The starting design is an antibody Fv, made of a heavy chain (HC) and a light chain (LC), against an ArnR1-like winged helix-turn-helix domain-containing protein from a Hadesarchaea archaeon. Residues are numbered sequentially along each chain, not by an antibody scheme.

Target sequence: MGITEDIQWLKSDEGSLLTIFAIIAKSGPCSLRQIKMSYSKNGDWWPVKLYVKMLEEKKIVEEREGEYSLTEYGKKILETIKATEDLTAL

Starting design: VH: EVQLVESGGGLVQPGGSLRLSCAASGFTLDDDAIHWVRQAPGKGLEWVASIYPEFGSISYADSVKGRFTISADTSKNTAYLQMNSLRAEDTAVYYCARLDVDLDTSRGGTVTLSSYWGQGTLVTVSS VL: DIQMTQSPSSLSASVGDRVTITCRASQSVSSILAWYQQKPGKAPKLLIYSAGRLASGVPSRFSGSRSGTDFTLTISSLQPEDFATYYCQQYYTSRWTFGQGTKVEIK

Here is the predicted structure of the unmutated complex.
Amino acid sequence: MGITEDIQWLKSDEGSLLTIFAIIAKSGPCSLRQIKMSYSKNGDWWPVKLYVKMLEEKKIVEEREGEYSLTEYGKKILETIKATEDLTAL
Amino acid sequence: EVQLVESGGGLVQPGGSLRLSCAASGFTLDDDAIHWVRQAPGKGLEWVASIYPEFGSISYADSVKGRFTISADTSKNTAYLQMNSLRAEDTAVYYCARLDVDLDTSRGGTVTLSSYWGQGTLVTVSS
Amino acid sequence: DIQMTQSPSSLSASVGDRVTITCRASQSVSSILAWYQQKPGKAPKLLIYSAGRLASGVPSRFSGSRSGTDFTLTISSLQPEDFATYYCQQYYTSRWTFGQGTKVEIK
Repeated sequence: MGITEDIQWLKSDEGSLLTIFAIIAKSGPCSLRQIKMSYSKNGDWWPVKLYVKMLEEKKIVEEREGEYSLTEYGKKILETIKATEDLTAL
Repeated sequence: EVQLVESGGGLVQPGGSLRLSCAASGFTLDDDAIHWVRQAPGKGLEWVASIYPEFGSISYADSVKGRFTISADTSKNTAYLQMNSLRAEDTAVYYCARLDVDLDTSRGGTVTLSSYWGQGTLVTVSS
Repeated sequence: DIQMTQSPSSLSASVGDRVTITCRASQSVSSILAWYQQKPGKAPKLLIYSAGRLASGVPSRFSGSRSGTDFTLTISSLQPEDFATYYCQQYYTSRWTFGQGTKVEIK
């Protein structure tokens, strides 16, 4: 729906989506392997691929030749979050 | 196209050992996890073990930890479950399974999940 | 580990009935929950993933929903081919856990 709803969605369920979003925002273009290595401290990788694809489905990230980066919409989300919140965890 | 085929089941005495194989085709094991799930006769599904070959990450159910060893040979695209110190309660059909997440470009990039299970292989642990 | 508590353990219903099966997670699994159908002698078949998304080829009479850690599978109009056992499964962690199963019997 709208950008506010998508930001709330990113923060849902302990912020795992927000964490994946932040990794891509900070490190993109980056591969799924790079995202997995950045996300997991203890080797539980399963949700990372799912979360990346969910972000892609919402057009927040895009994939090109195996690398992920923010879309223009993803960049708008990032700027909105920065304007209203502290993103030090990103 | 994606197929998983289990083999290696059979009858074994308590305390014995068996090695199950899960031959994969249509995908490369080093990309995503393979899971072993078992089902005792007339009972529900019980997860046993998982391996993520890309990173060497392995997990076991408490009921089998220390007795079972999961492994993968990426050159043969095959996962294995080495079962030692078998007990009567290990009697079950053993499935290997995989969940695959993708985008369905025919539907405008919608997330889809596919579930792949082998046919199962029966392990019977009996005196 | 995350425990999945599924109910009822069994039910009997007539063709055309609305059937509801519930599953509760002992902690949050987000929406990363699947429902499976299993017929005797066969491997489980995926019905619902991500709590409410219909798997490919699954009839639209099947639906799923989430409220917090409570998940529901609904069959809006039971058909004879829906005789089976149903399982919920969290796949939020690599340590998968399944509900105990619900056997659906057609009268």

HC Y52, L99 and V101 and LC Y91 gather around the target's loop tryptophans, W45 and W46. CDR-H3 also lies along the target helix bearing L50, K53, M54 and E57, while HC F55 rests against target R33, K36 and M37. Salt bridges join HC D32 to target K49, HC E54 to target R33 and K36, LC R53 to target E57, and LC R66 to target D13.

All structures and binding outcomes here are computed, and none has been tested by experiment. Each mutant is built on and compared with the template, the best design so far.

## Mutant 1: HC D100Y

With HC D100Y, predicted binding is unchanged. The CDR-H3 aspartate has no stable contact with the target, and the tyrosine only grazes target K49. The ring apparently finds little surface to cover, and the starting design remains the template.

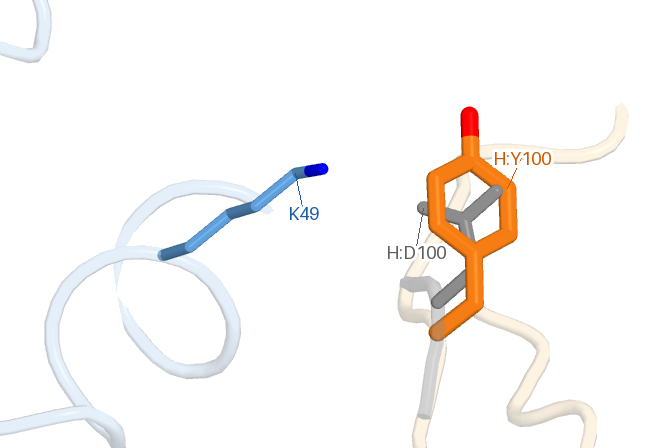
HC D100Y near target K49, with the old side chain in gray, the new one in orange and target residues in blue. In every panel, a dashed line is a polar contact in that particular model; a bond that most other predictions lack is treated as absent in the text.

## Mutant 2: LC S30G

LC S30G makes no appreciable difference to predicted binding. The CDR-L1 serine hydrogen-bonds to target D13, whereas glycine has no hydroxyl to offer and only brushes it. That bond seems to be worth little, perhaps because water can replace it. The template keeps serine.

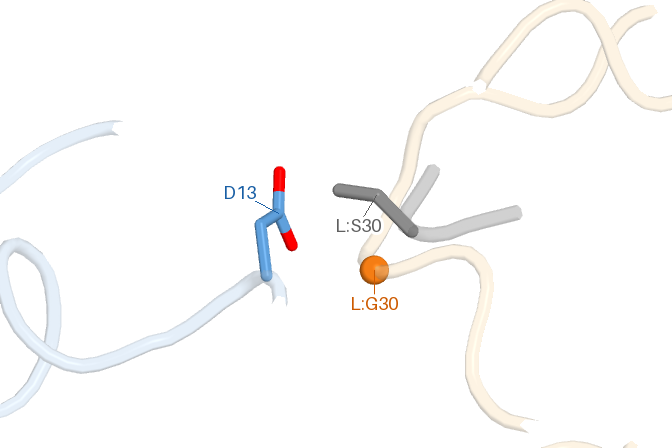
LC S30G beside target D13.

## Mutant 3: HC V111L

HC V111L is predicted to improve binding. This CDR-H3 valine lies against target K53, M54 and E57, with a backbone hydrogen bond to E57. Leucine keeps all of these and reaches target L50 too, so it probably fills this partly hydrophobic helix face better.

Elsewhere, HC H35 and LC W96 meet target W46 as LC Y91 stops packing against it. HC D102 gains a salt bridge to target K53, while HC D32 loses its own to target K49. The mutant becomes the template.

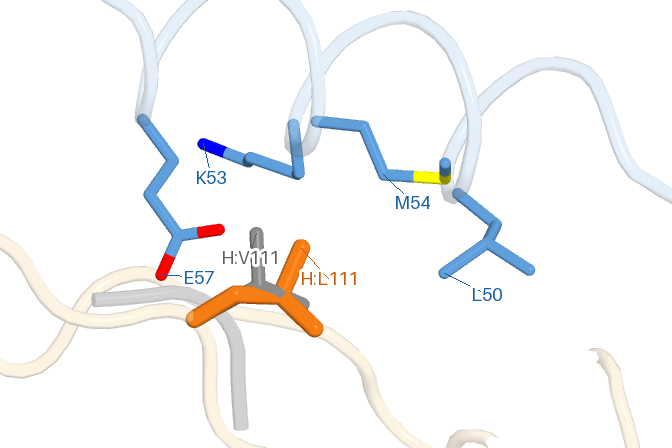
HC V111L with target L50, K53, M54 and E57.

## Mutant 4: HC D102Q

Predicted binding holds level with HC D102Q. The neutral glutamine gives up the CDR-H3 aspartate's salt bridge to target K53 and only skims target K49. Meanwhile, HC D32 pairs with K49 again, which may offset the loss. The mutation is not kept.

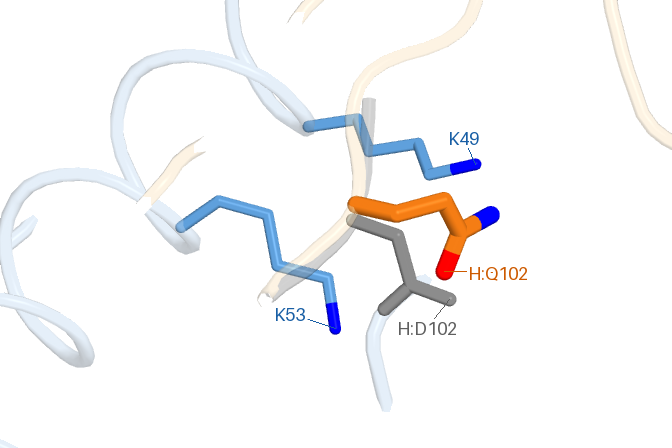
HC D102Q near target K49 and K53.

## Mutant 5: LC R53H

The LC R53H mutant underperforms in silico. The CDR-L2 arginine forms a salt bridge with target E57, but histidine, shorter and mostly uncharged, makes no lasting contact. HC L111 also slips off target L50. E57 appears to need a long, positive partner here, and arginine stays.

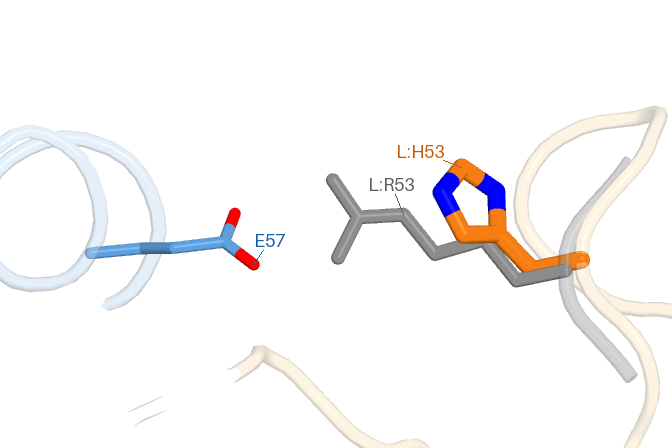
LC R53H opposite target E57.

## Mutant 6: HC V101L

HC V101L is predicted to impair binding. In the template, this CDR-H3 valine sits against target L50 and K53. Leucine keeps L50 but trades K53 for W46, and HC H35 loses its contact with that tryptophan. Farther off, HC E54 parts from target R33, although HC D32 and LC Y91 and S94 gain contacts. The longer side chain may crowd an already snug site, so valine remains.

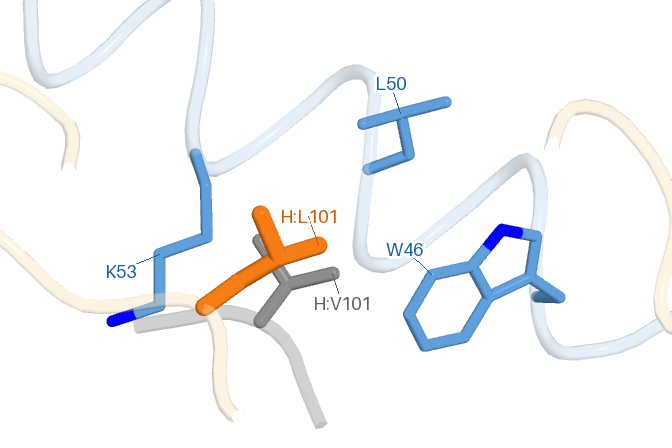
HC V101L among target W46, L50 and K53.

## Mutant 7: HC D30T and HC L103Y

Combining HC D30T with HC L103Y sharply reduces predicted binding. HC position 30, in CDR-H1, has no stable target contact with either residue. In CDR-H3, L103 lies across target K53, E56 and E57, and tyrosine retains only the glutamates. The salt bridge from HC D102 to K53 also goes, as does the contact of HC F55 with target W45.

A bulky ring may unsettle the loop, but these contacts do not fully explain so large a drop, and neither mutation is tested alone. Both are discarded.

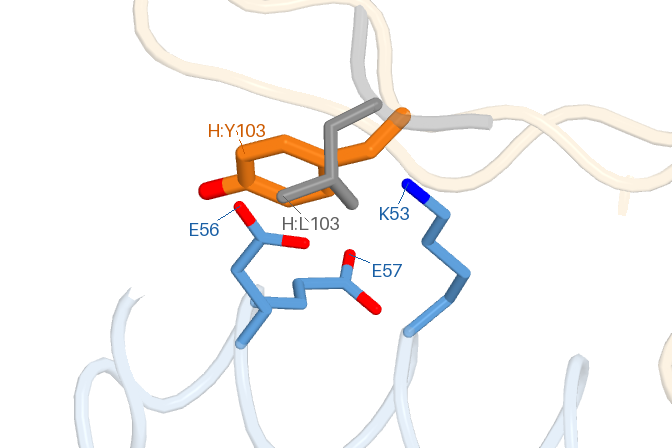
HC L103Y with target K53, E56 and E57.

## Mutant 8: HC L103G

HC L103G leaves predicted binding about where it is. Glycine loses all of leucine's contact with target K53, E56 and E57, while HC D32 and A33 pick up target K49 and W45. Either those gains compensate or leucine contributes little on this charged patch. If tyrosine is at fault in mutant 7, its bulk is therefore a likelier cause than lost packing. The template is unchanged.

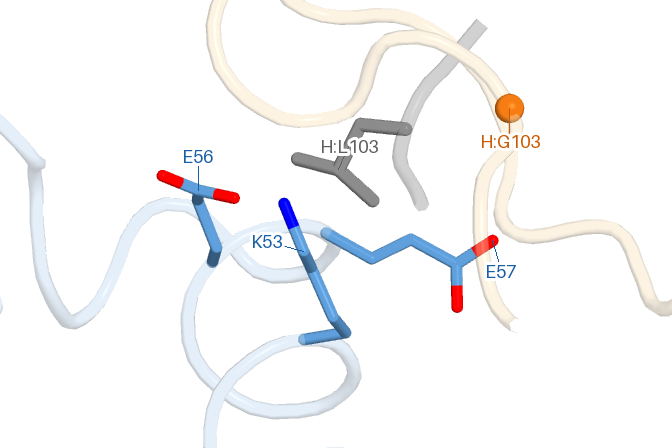
HC L103G facing target K53, E56 and E57.

## Mutant 9: HC Y52S

The HC Y52S mutant outperforms the template in silico. The CDR-H2 tyrosine hydrogen-bonds to target K36 and leans against both K36 and W45. Serine touches only W45, but HC A33 and S50 now close in on that tryptophan as HC F55 leaves it. HC D32 also regains its salt bridge to target K49.

Removing the ring plausibly lets W45 settle among small side chains, which would outweigh the lost hydrogen bond. Y52S joins V111L in the template.

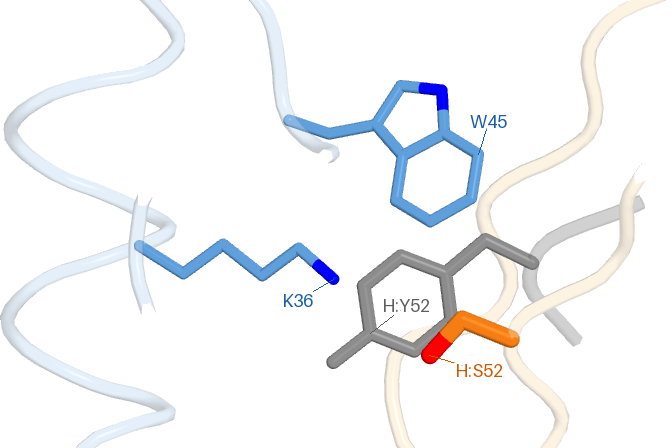
HC Y52S next to target K36 and W45.

## Mutant 10: HC L103I

Predicted binding is unchanged by HC L103I. In the current template, leucine touches target E56 and E57, and isoleucine adds K53. Elsewhere, HC E54 loses its salt bridge to target R33. As with glycine, altering the packing here has little net effect, and the template keeps leucine.

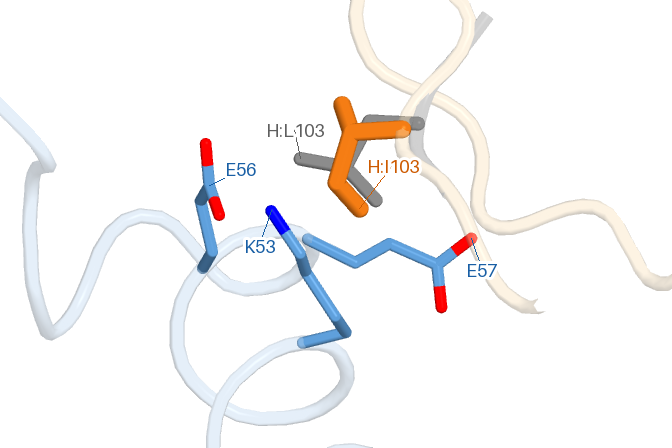
HC L103I against target K53, E56 and E57.

## Mutant 11: HC L103I and LC Y92K

When HC L103I is paired with LC Y92K, predicted binding is improved. Isoleucine again adds target K53 to its contacts with E56 and E57. In CDR-L3, Y92 only grazes target D13, W46, P47 and Y51, whereas lysine forms a salt bridge with D13. Neighboring LC Y91 loses its packing against W46.

Because L103I alone is neutral on the same template, the lysine and its new charge pair are the likely source of the gain. Both mutations carry forward.

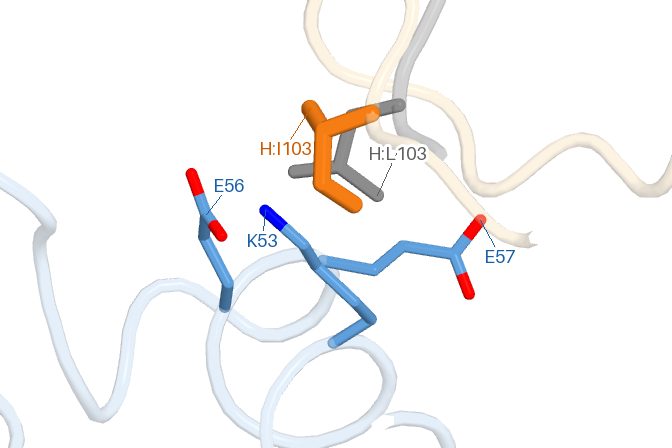
HC L103I, one mutation of the pair, with target K53, E56 and E57.

## Mutant 12: HC I58T and LC K92Y

HC I58T together with LC K92Y is predicted to impair binding severely. The CDR-H2 isoleucine has only a glancing contact with target W45 and threonine has none, while adjacent HC S59 loses its hydrogen bond to W45. The restored LC tyrosine touches and hydrogen-bonds to target D13 but cannot form a salt bridge.

Losing the charge pair fits the drop, though the disturbance near W45 may share the blame. Neither mutation is adopted.

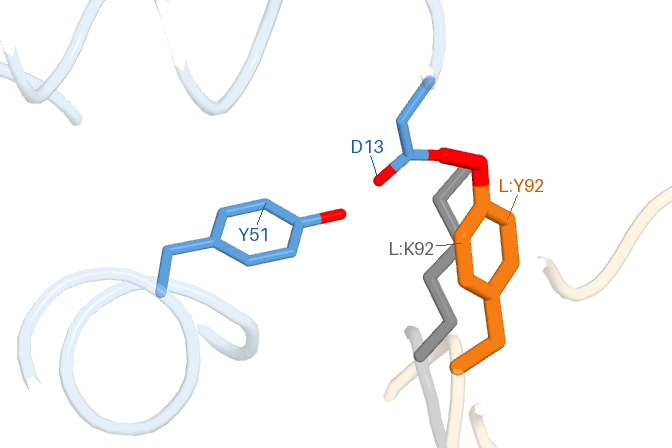
LC K92Y with target D13 and Y51.

## Mutant 13: HC F55M and LC S94R

Predicted binding is reduced for HC F55M with LC S94R. The CDR-H2 phenylalanine covers target R33, K36 and M37, whereas methionine keeps only K36 and shifts toward W45. The CDR-L3 serine fits against target W45 and W46 and hydrogen-bonds to D44 through both backbone and side chain. Arginine retains only W46 and, despite its charge, forms no salt bridge with D44.

HC A33 and S50 also lose W45, and HC D31 loses a backbone hydrogen bond to target K36. Either mutation could be responsible, and both are dropped.

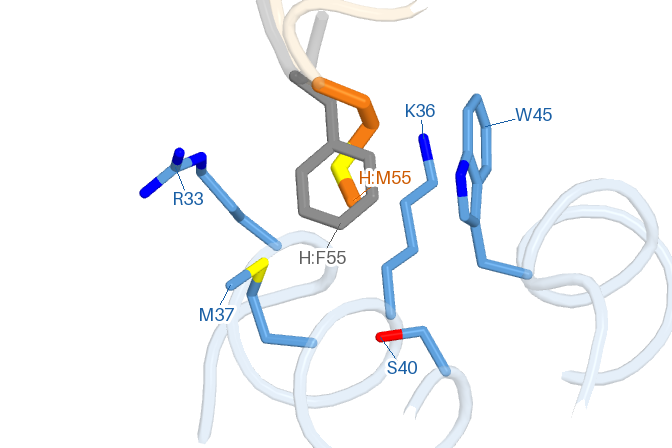
HC F55M with target R33, K36, M37, S40 and W45.

## Mutant 14: HC I51A

HC I51A has no clear effect on predicted binding. Isoleucine and alanine alike make only marginal contact with target W45, suggesting that this CDR-H2 side chain does little at the interface. The template retains isoleucine.

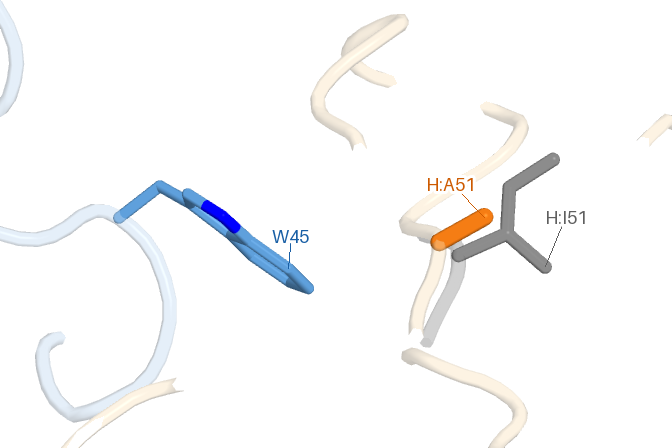
HC I51A near target W45.

## Mutant 15: HC D32E and HC L111F

The double mutant HC D32E and HC L111F underperforms in silico. In CDR-H1, the longer glutamate moves the salt bridge from target K49 to K36, though it still touches K49. Phenylalanine keeps leucine's contacts with target K53, M54 and E57, including the backbone hydrogen bond, and adds L50. However, HC S50 and S59 both lose hold of target W45.

The larger residues may nudge the HC off that tryptophan, but their effects cannot be separated. The template stays as it is.

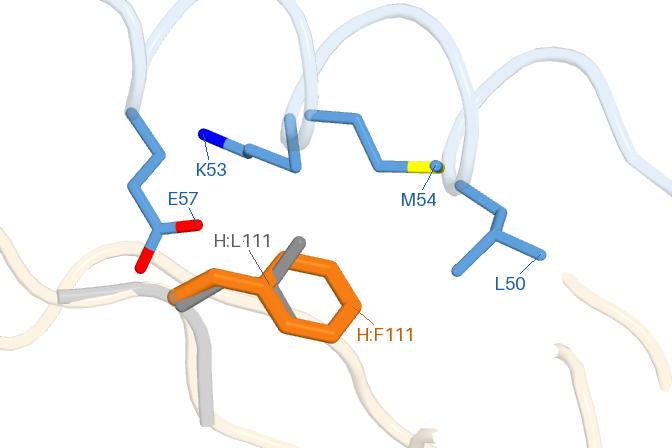
HC L111F against target L50, K53, M54 and E57.

## Mutant 16: LC K92E

With LC K92E, predicted binding falls steeply. Lysine's salt bridge to target D13 gives way to two negative charges side by side, and a new hydrogen bond to target Y51 does not make up for it. HC D31 also loses its backbone hydrogen bond to target K36. This single mutation supports the inference that charge matters at LC position 92, and lysine stays.

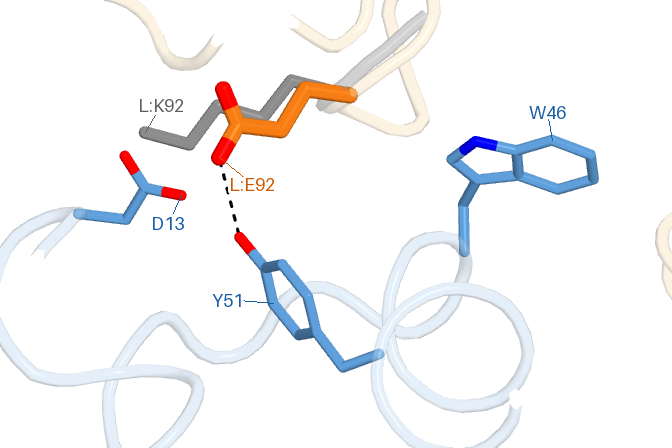
LC K92E with target D13, W46 and Y51.

## The resulting design

The best design is mutant 11, carrying HC Y52S, L103I and V111L and LC Y92K. Its interface is modelled with confidence, and it is predicted to bind far better than the starting design.

Final sequence: VH: EVQLVESGGGLVQPGGSLRLSCAASGFTLDDDAIHWVRQAPGKGLEWVASISPEFGSISYADSVKGRFTISADTSKNTAYLQMNSLRAEDTAVYYCARLDVDIDTSRGGTLTLSSYWGQGTLVTVSS VL: DIQMTQSPSSLSASVGDRVTITCRASQSVSSILAWYQQKPGKAPKLLIYSAGRLASGVPSRFSGSRSGTDFTLTISSLQPEDFATYYCQQYKTSRWTFGQGTKVEIK

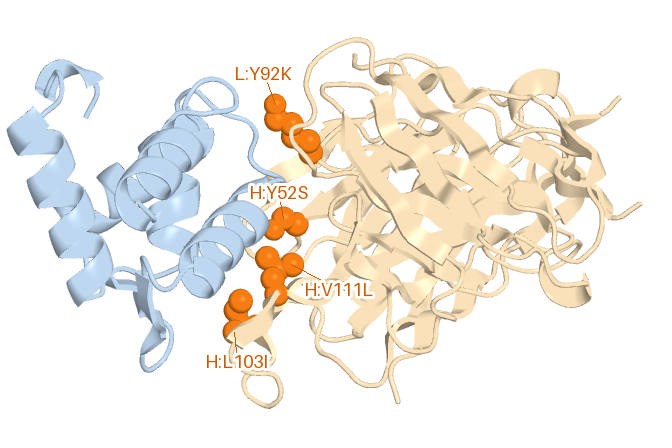
The whole final complex, with the target in pale blue, the binder in pale orange and side chains that differ from the start as orange spheres.

## What the target wants

The predictions favor room around target W45, which is lined by small residues at HC A33, S50, S52, S57 and S59 and LC S94. Target W46 is held by HC H35 and L99 and LC W96. Along the helix from target L50 to E57, they favor aliphatic side chains of matched size: valine at HC 101 and leucine at HC 111. HC 103 tolerates leucine, isoleucine or glycine.

They also favor lysine at LC 92 for target D13 and arginine at LC 53 for target E57. Acidic HC D31, D32, E54 and D100 face target R33, K36 and K49, with HC F55 covering the M37 patch, although the evidence for these individually is weaker.

The predictions argue against an acid beside target D13, histidine at LC 53, tyrosine at HC 52 and leucine at HC 101. Bulkier residues at HC 32, 103 and 111 and LC 94 call for caution, though each appears only in a double mutant.